Designing a nanobody against a Saprospirales nucleotidyltransferase domain

The target is a nucleotidyltransferase domain-containing protein from Saprospirales, and the sequence shown may be just one domain of it.

Target sequence: MEKSIHNDPLIKKLGEYFDNQPIVKVYLFGSFAKHKQREDSDIDLYVEFDPNVPIGLEYVKIYLDLKELTGREVDLVTEKSISKYIKSRVEKEKILIYERKAA

The binder is a nanobody, and both chains are numbered sequentially, without an antibody numbering scheme.

Starting nanobody: EVQLVESGGGLVQPGGSLRLSCAASGFTSSPNIMAWFRQAPGKEREFVAESWRGGSPYYGASVVGRFTMSRDDSKNTVYLQMNSLRAEDTAVYYCAAIELRGGRVAGYYWGQGTLVTVSS

The predicted pose of the binder on its target:
């Protein structure tokens, strides 16, 4: 039986968190996106923030919240911070796991 | 050891200008995010401006059009040019820096602050 990543309890929990943040979209990549995650795997997230909100310290807060919420190490990247060396790989691998509904 | 040192604060009349500086030292490379915040007495710290490395600055609504942030990569220093100052701009101004490594926060830092007073 094939299971959608969108039905994963962790992904649903993350979505509830994102609803309260200045976040428009979140994509999963890396081992979780490829269904190769282990119990101690990092969670790799590509995030699109609300362009009308300054994200500086909010970035730190969100990063720390995600580590606590998931109990795992988190890689949190955005268009402004993504390394050119992984950008192509992320575009190929990423799976949309959260999108804020239009107002 | 990482240090952020603000300077340039002082007393100025409404409509005047000031230029703040924040000298950053102890980083192995330029911080990914540099920012200015301010805190007036009895109020919460308020976002003023931020600049991601290689990007254009972003400003708080209360200061957009009046304040200009810039970076000097050769001196590892950020500036805040404050024009058309108003009484409500009175606050202690803080510089902040966020260092990223890959997708992780390697550090986040605050300066000691510099006082700006706008008064007749």
């Amino acid at each position: 039986m094939e299971k959608s990543i969108h039905n994963d309890p962790l992904i649903k929990k993350l979505g509830e968190y994102f609803d309260n943040q200045p976040i428009v979209k979140v994509y999963l990549f890396g081992s979780f996106a490829k269904h190769k995650q282990r119990e101690d795997s990092d969670i790799d997230l590509y995030v699109e923030f609300d362009p009308n909100v300054p994200i500086g310290l909010e970035y730190v807060k969100i990063y720390l919240d995600l580590k606590e919420l998931t109990g795992r190490e988190v890689d949190l990247v955005t268009e402004k911070s993504i390394s050119k060396y992984i950008k192509s790989r992320v575009e190929k691998e990423k799976i949309l796991i959260y999108e804020r509904k239009a107002a | 050891e990482v240090q952020l040192v603000e300077s340039g604060g002082g007393l100025v009349q409404p409509g005047g200008s000031l230029r703040l500086s924040c000298a950053a030292s102890g980083f192995t490379s330029s911080p990914n995010i540099m920012a200015w915040f301010r805190q007036a007495p009895g109020k919460e710290r308020e976002f003023v401006a931020e600049s991601w490395r290689g990007g254009s600055p972003y400003y708080g609504a209360s200061v957009v059009g009046r304040f200009t942030m810039s970076r000097d990569d050769s001196k590892n220093t950020v500036y805040l040019q404050m024009n058309s100052l108003r009484a409500e701009d009175t606050a202690v101004y803080y510089c902040a820096a966020i260092e990223l490594r890959g997708g992780r926060v390697a550090g986040y830092y605050w300066g000691q602050g510099t006082l700006v007073t706008v008064s007749s």

The site on the target includes a largely hydrophobic helix running from I55 to Y63, the loop leading into it, a strand from V74 to V77, and nearby loops. All structures and changes in binding described here come from computation, not measurement. Each trial makes replacements in the nanobody and is compared with the working design, the best one so far.

Trial 1. What does W52F do in CDR2?

Result: It is predicted to diminish binding. The tryptophan lies against target Y59, T78 and K80. The smaller phenylalanine keeps K80 and finds I55 but loses the others, so the broader ring probably spans this surface better.

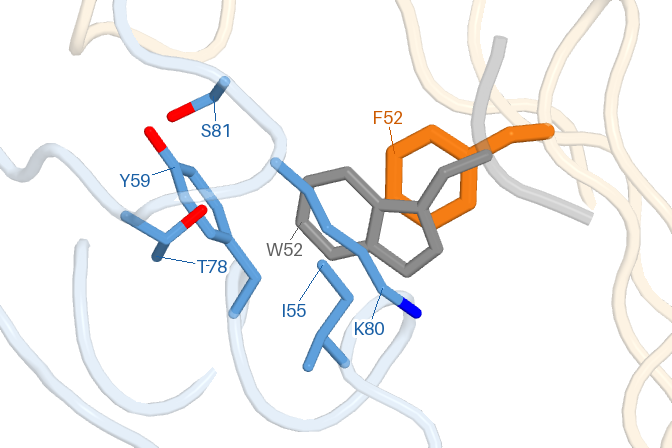
W52F near target I55, Y59, T78 and K80, with the old side chain gray, the new one orange and target residues blue. In every panel, a dashed line is a polar contact in that particular model; the discussion ignores those that don't recur across predictions.

Trial 2. How does I98M fare in CDR3?

Result: It scores far below the working design. Isoleucine nestles against G56, L57 and V60 of the target helix. Methionine keeps V60 but trades the other contacts for Y59, suggesting that a compact, branched side chain fits the start of the helix better.

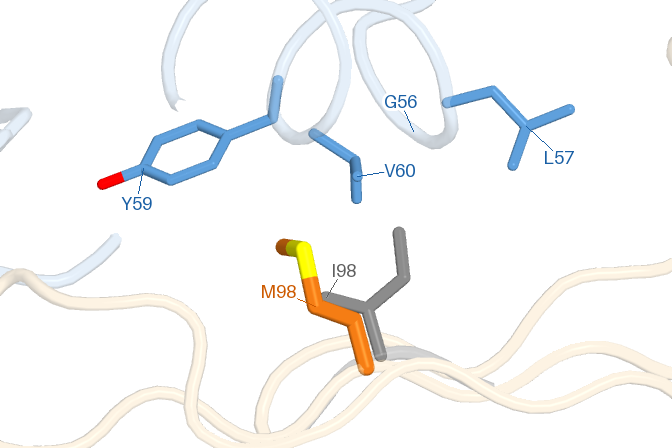
I98M with target G56, L57, Y59 and V60.

Trial 3. What happens with Y58H in CDR2 and I98L in CDR3?

Result: The pair is expected to reduce affinity sharply. Tyrosine rests on target N52 and P54 and hydrogen-bonds to the N52 backbone, whereas histidine only grazes K80. Leucine shifts from G56 and L57 to Y59, and nanobody I33 also loses G56. Either replacement could be responsible.

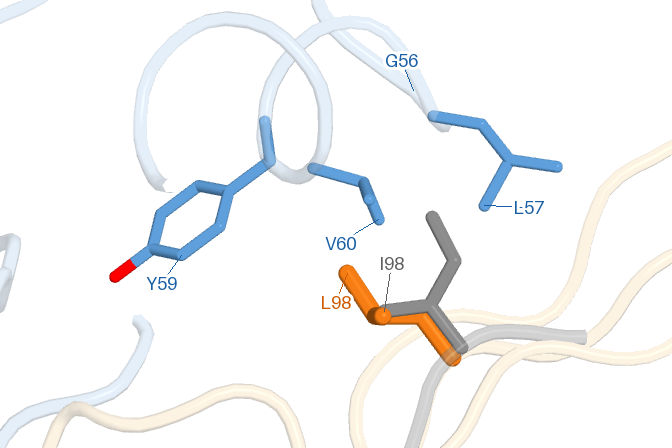
I98L with target G56, L57, Y59 and V60.

Trial 4. What about Y58W alone?

Result: It comes out about level in the prediction, and the working design stays. Tryptophan still covers target N52 and P54 but lacks the hydrogen bond, which therefore seems dispensable.

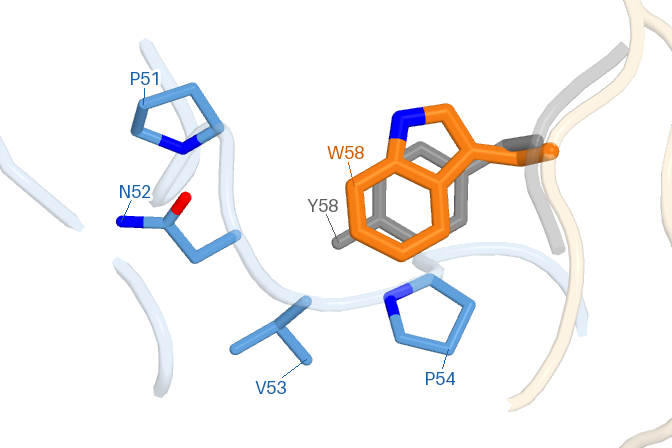
Y58W beside target P51, N52, V53 and P54.

Trial 5. What does E50K do in CDR2?

Result: It falls far behind in the prediction. Glutamate touches target P54 and hydrogen-bonds to the backbone of I55 and G56. Exposed backbone NH groups at the start of a helix suit a negative charge, and lysine cannot accept their hydrogen bonds. That is a likely cause, though the variant has no reliable pose to inspect.

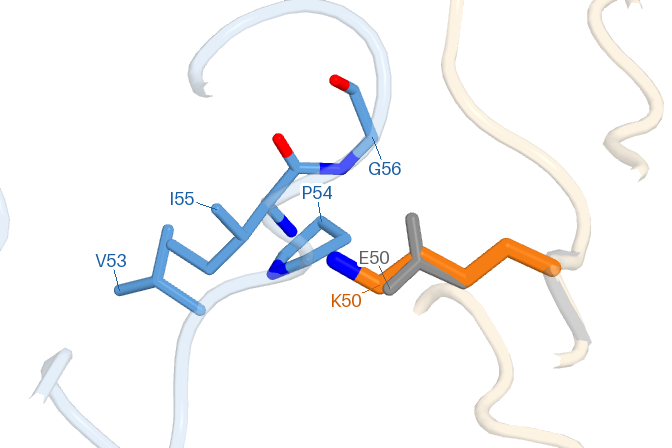
E50K laid onto the earlier design's pose, beside target P54, I55 and G56.

Trial 6. How does G103Y fare in CDR3?

Result: It is predicted to boost binding and becomes the working design. Glycine offers only a backbone hydrogen bond with target L76. Tyrosine keeps it, packs against D75, L76, V77, S81, I82 and I86, and hydrogen-bonds to the S83 backbone, while its own backbone bonds to Y59. Filling this unused space apparently outweighs nanobody W52 losing touch with T78.

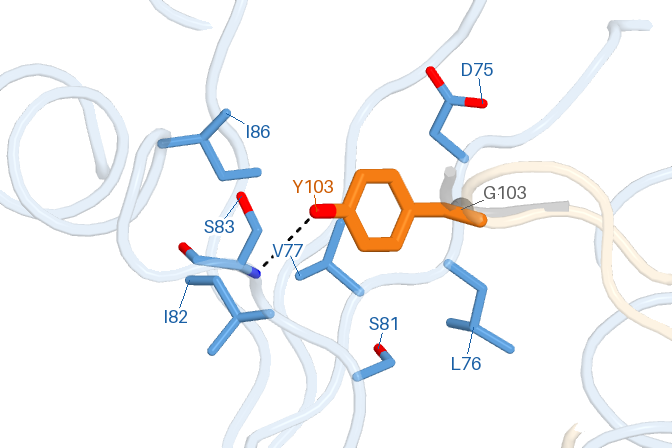
G103Y among target D75, L76, V77, S81, I82, S83 and I86.

Trial 7. What happens with Y58M in CDR2?

Result: It scores above the working design and is carried forward. Methionine gives up the hydrogen bond to the target N52 backbone but lies along N52, V53 and P54, where tyrosine now packs on just V53 and P54. A flexible, nonpolar chain may follow this loop more closely.

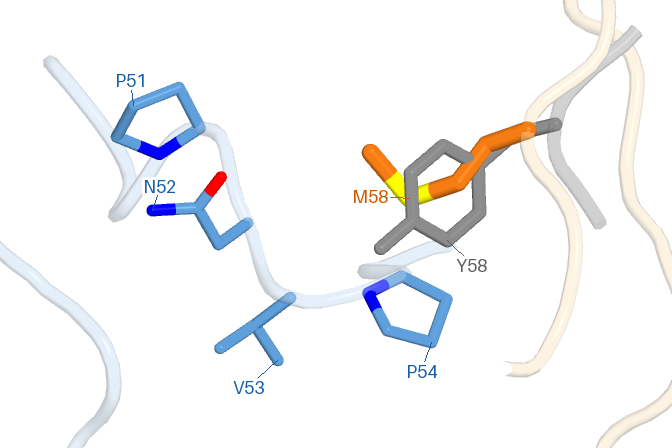
Y58M beside target P51, N52, V53 and P54.

Trial 8. What about Y103Q in CDR3?

Result: A large drop in affinity is expected. Glutamine retains target D75, V77 and the backbone bond with L76, but loses S81, I82 and I86 and the hydrogen bonds to Y59 and S83. A slim polar chain seems a poor substitute for the ring.

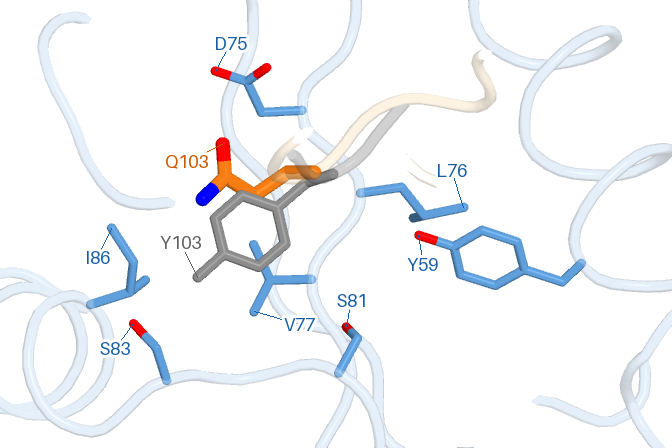
Y103Q with target Y59, D75, L76, V77, S81, S83 and I86.

Trial 9. What do L100F and Y103W do together in CDR3?

Result: They come out far behind in the prediction. Phenylalanine touches target Y59, as leucine does. Tryptophan keeps D75, V77 and I86 and bonds to the S81 backbone, but loses I82 and the bonds to S83 and Y59. Its shape may fit less well, although the two effects cannot be separated.

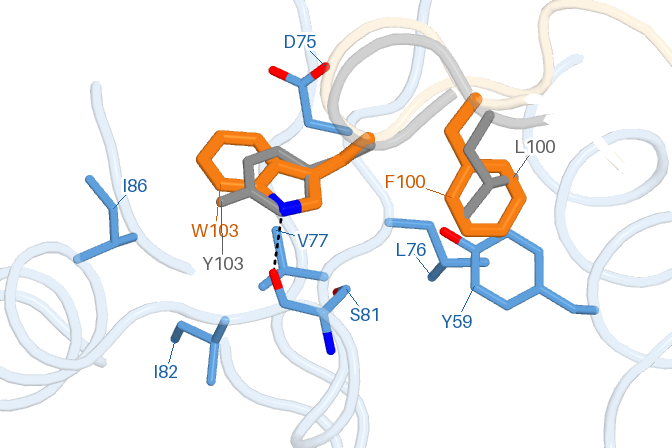
L100F and Y103W with target Y59, D75, V77, S81, I82 and I86.

Trial 10. How does V105I fare in CDR3?

Result: It is predicted to diminish binding greatly. Both side chains meet target Y59, V60 and Y63, but nanobody Y103 loses its backbone bond to Y59 and its packing against L76. The extra carbon may push the loop out of place.

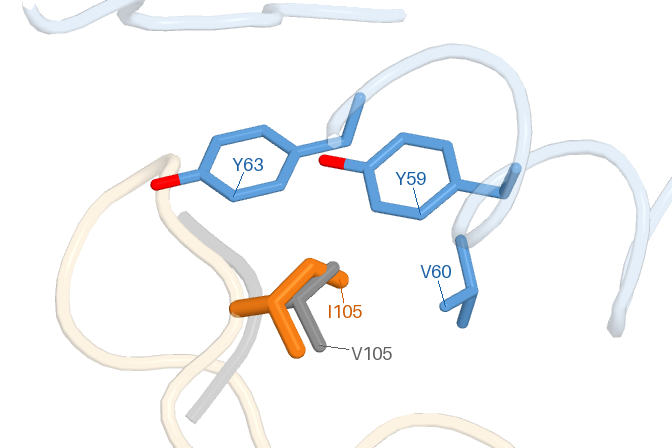
V105I against target Y59, V60 and Y63.

Trial 11. What happens with W52V in CDR2?

Result: It scores far below the working design. Tryptophan reaches target Y59 and K80, while valine makes no lasting contact, and nanobody M58 slips off N52 and V53. Together with trial 1, this suggests that position 52 needs a large side chain.

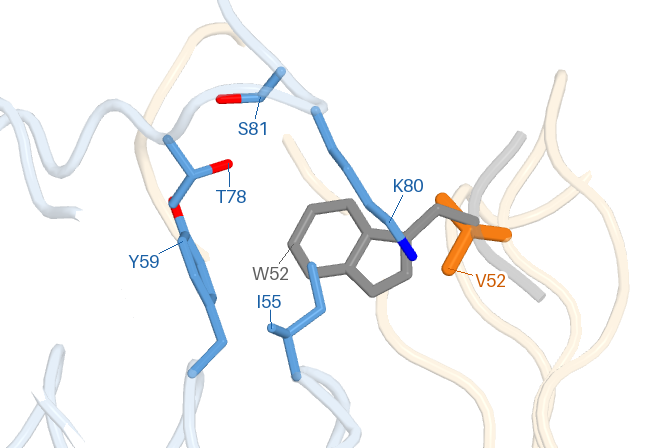
W52V near target I55, Y59, T78 and K80.

Trial 12. What about I98L with Y103D in CDR3?

Result: Affinity is expected to fall steeply. No dependable pose emerges, so contacts cannot explain the loss. Leucine alters the shape facing the target helix, and aspartate replaces the ring with a negative charge that could end up near target D75. Either might contribute.

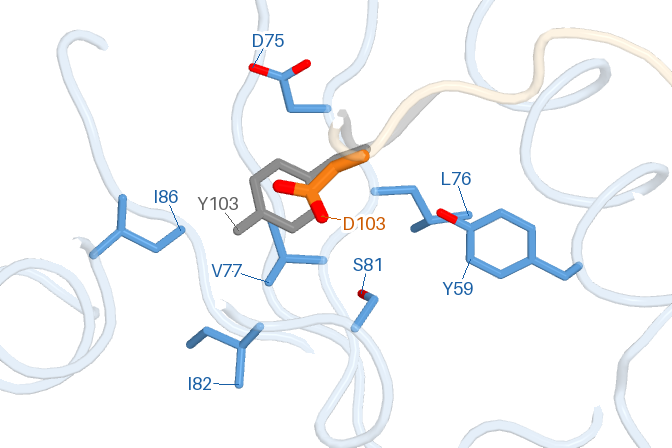
Y103D laid onto the earlier design's pose, near target D75, V77, I82 and I86.

Trial 13. What do R104K and Y108V do in CDR3?

Result: They are expected to enhance affinity, and both enter the working design. Arginine forms salt bridges with target D42, E73 and D75. Lysine keeps those to D42 and D75, still packs on Y63 and E73, and adds V74. Valine touches V60, as tyrosine does. These modest changes do not clearly explain the gain, and neither replacement can take sole credit.

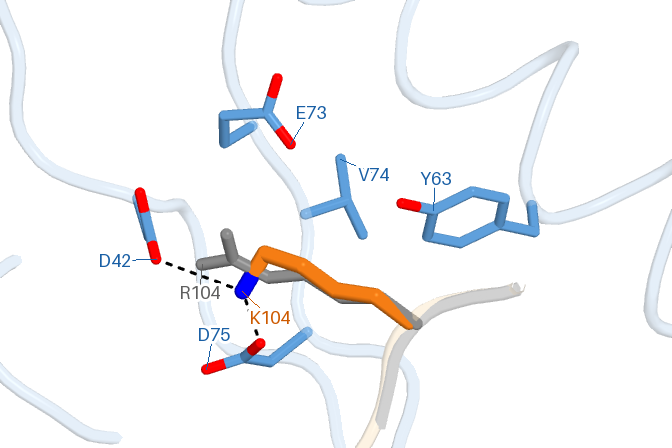
R104K with target D42, Y63, E73, V74 and D75.

Trial 14. How does M58F in CDR2 fare with K104L in CDR3?

Result: The pair lands far behind in the prediction. Phenylalanine preserves methionine's contacts with target N52, V53 and P54. Leucine loses the salt bridges and touches only Y63. Removing the positive charge from an acidic patch is the likelier cause, though it is not tested alone.

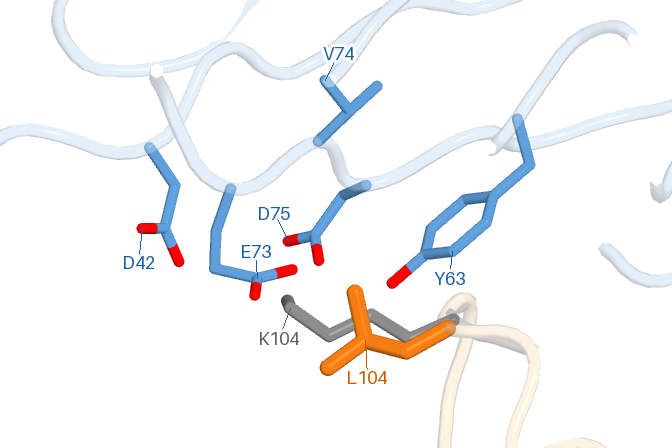
K104L with target D42, Y63, E73, V74 and D75.

Trial 15. What happens with I33F in CDR1 and L100Q in CDR3?

Result: They score below the working design. Phenylalanine stays on target G56, and glutamine swaps leucine's packing against Y59 for a hydrogen bond. Nanobody I98 loses G56 and Y103 loses S81. Crowding by the ring or the loss of nonpolar contact could account for the decline.

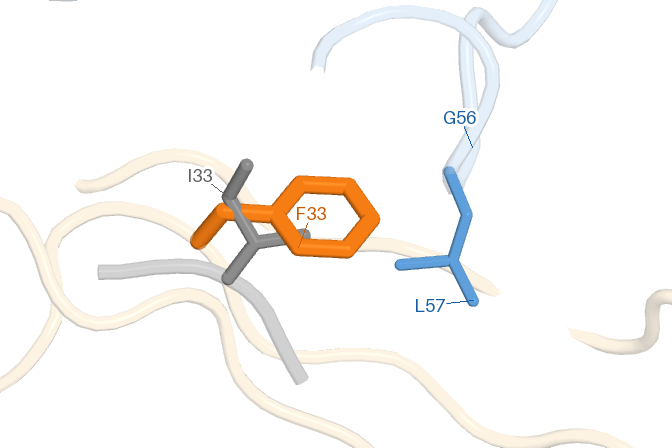
I33F beside target G56 and L57.

Trial 16. What about V108L in CDR3?

Result: Predicted binding is essentially unchanged, and valine stays. Leucine touches target L57 in place of V60, apparently an even trade between hydrophobic neighbors on the helix.

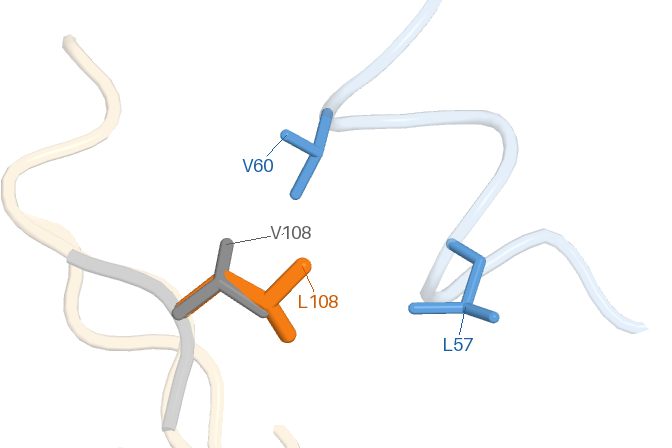
V108L with target L57 and V60.

Trial 17. What does Y103V do in CDR3?

Result: It is predicted to diminish binding severely. Valine holds target D75, V77 and the backbone bond with L76, but loses S81, I82, I86 and the bond to S83. Like glutamine, it seems unable to fill the far end of this space.

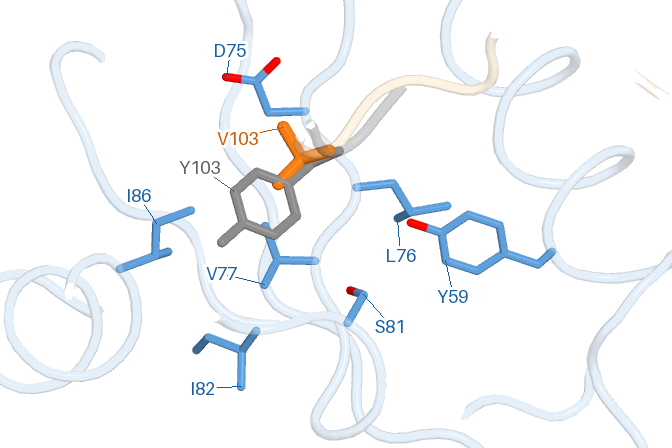
Y103V with target D75, L76, V77, S81, I82 and I86.

Trial 18. How do K104I and V105Y fare in CDR3?

Result: They score far below the working design. Isoleucine touches target Y63 and E73 but cannot form salt bridges. Tyrosine keeps V60 and Y63 while moving from Y59 to L64, and nanobody V108 loses V60. Lost charge and added bulk are both plausible causes.

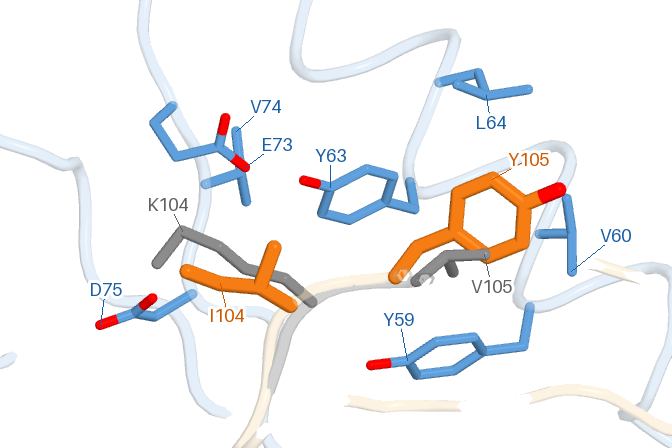
K104I and V105Y with target Y59, V60, Y63, L64, E73 and D75.

The best design overall is the one from trial 13, carrying Y58M, G103Y, R104K and Y108V. It scores far above the starting nanobody, and its interface is predicted with confidence.

Final nanobody: EVQLVESGGGLVQPGGSLRLSCAASGFTSSPNIMAWFRQAPGKEREFVAESWRGGSPMYGASVVGRFTMSRDDSKNTVYLQMNSLRAEDTAVYYCAAIELRGYKVAGVYWGQGTLVTVSS

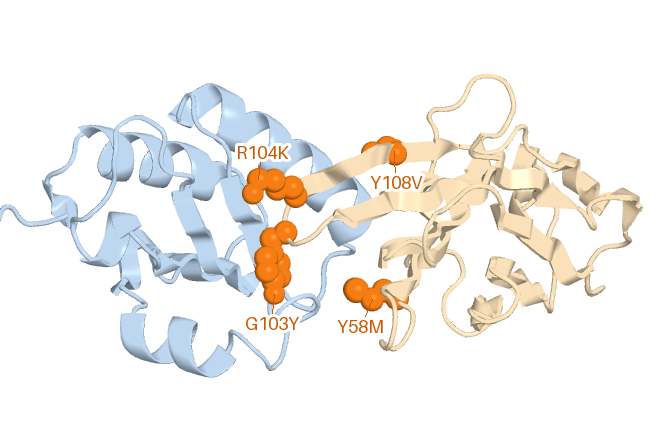
The final complex, with the target pale blue, the nanobody pale orange and side chains that differ from the start as orange spheres.

What does this target want from a binder? The predictions favor closely fitted nonpolar side chains on its helix, especially nanobody I98 and V105. I33, L100 and a valine or leucine at 108 surround them, while framework F37 and W110 meet target L57 and F47 meets P54. In CDR2, the predictions favor glutamate at 50 for the backbone at the start of the helix, tryptophan at 52 against target Y59 and K80, and methionine at 58 along the N52 to P54 loop.

In CDR3, they favor tyrosine at 103, whose ring reaches target I82 and I86 and whose hydroxyl can bond to the S83 backbone. A positive charge at 104, facing target D42 and D75, also appears useful, although it is only ever removed alongside another replacement.

The predictions argue against reversing the charge at 50, shrinking 52 or 103, and enlarging 105. Even conservative hydrophobic replacements at 98 and 105 carry large predicted costs, so shape seems to matter as much as chemistry along this helix.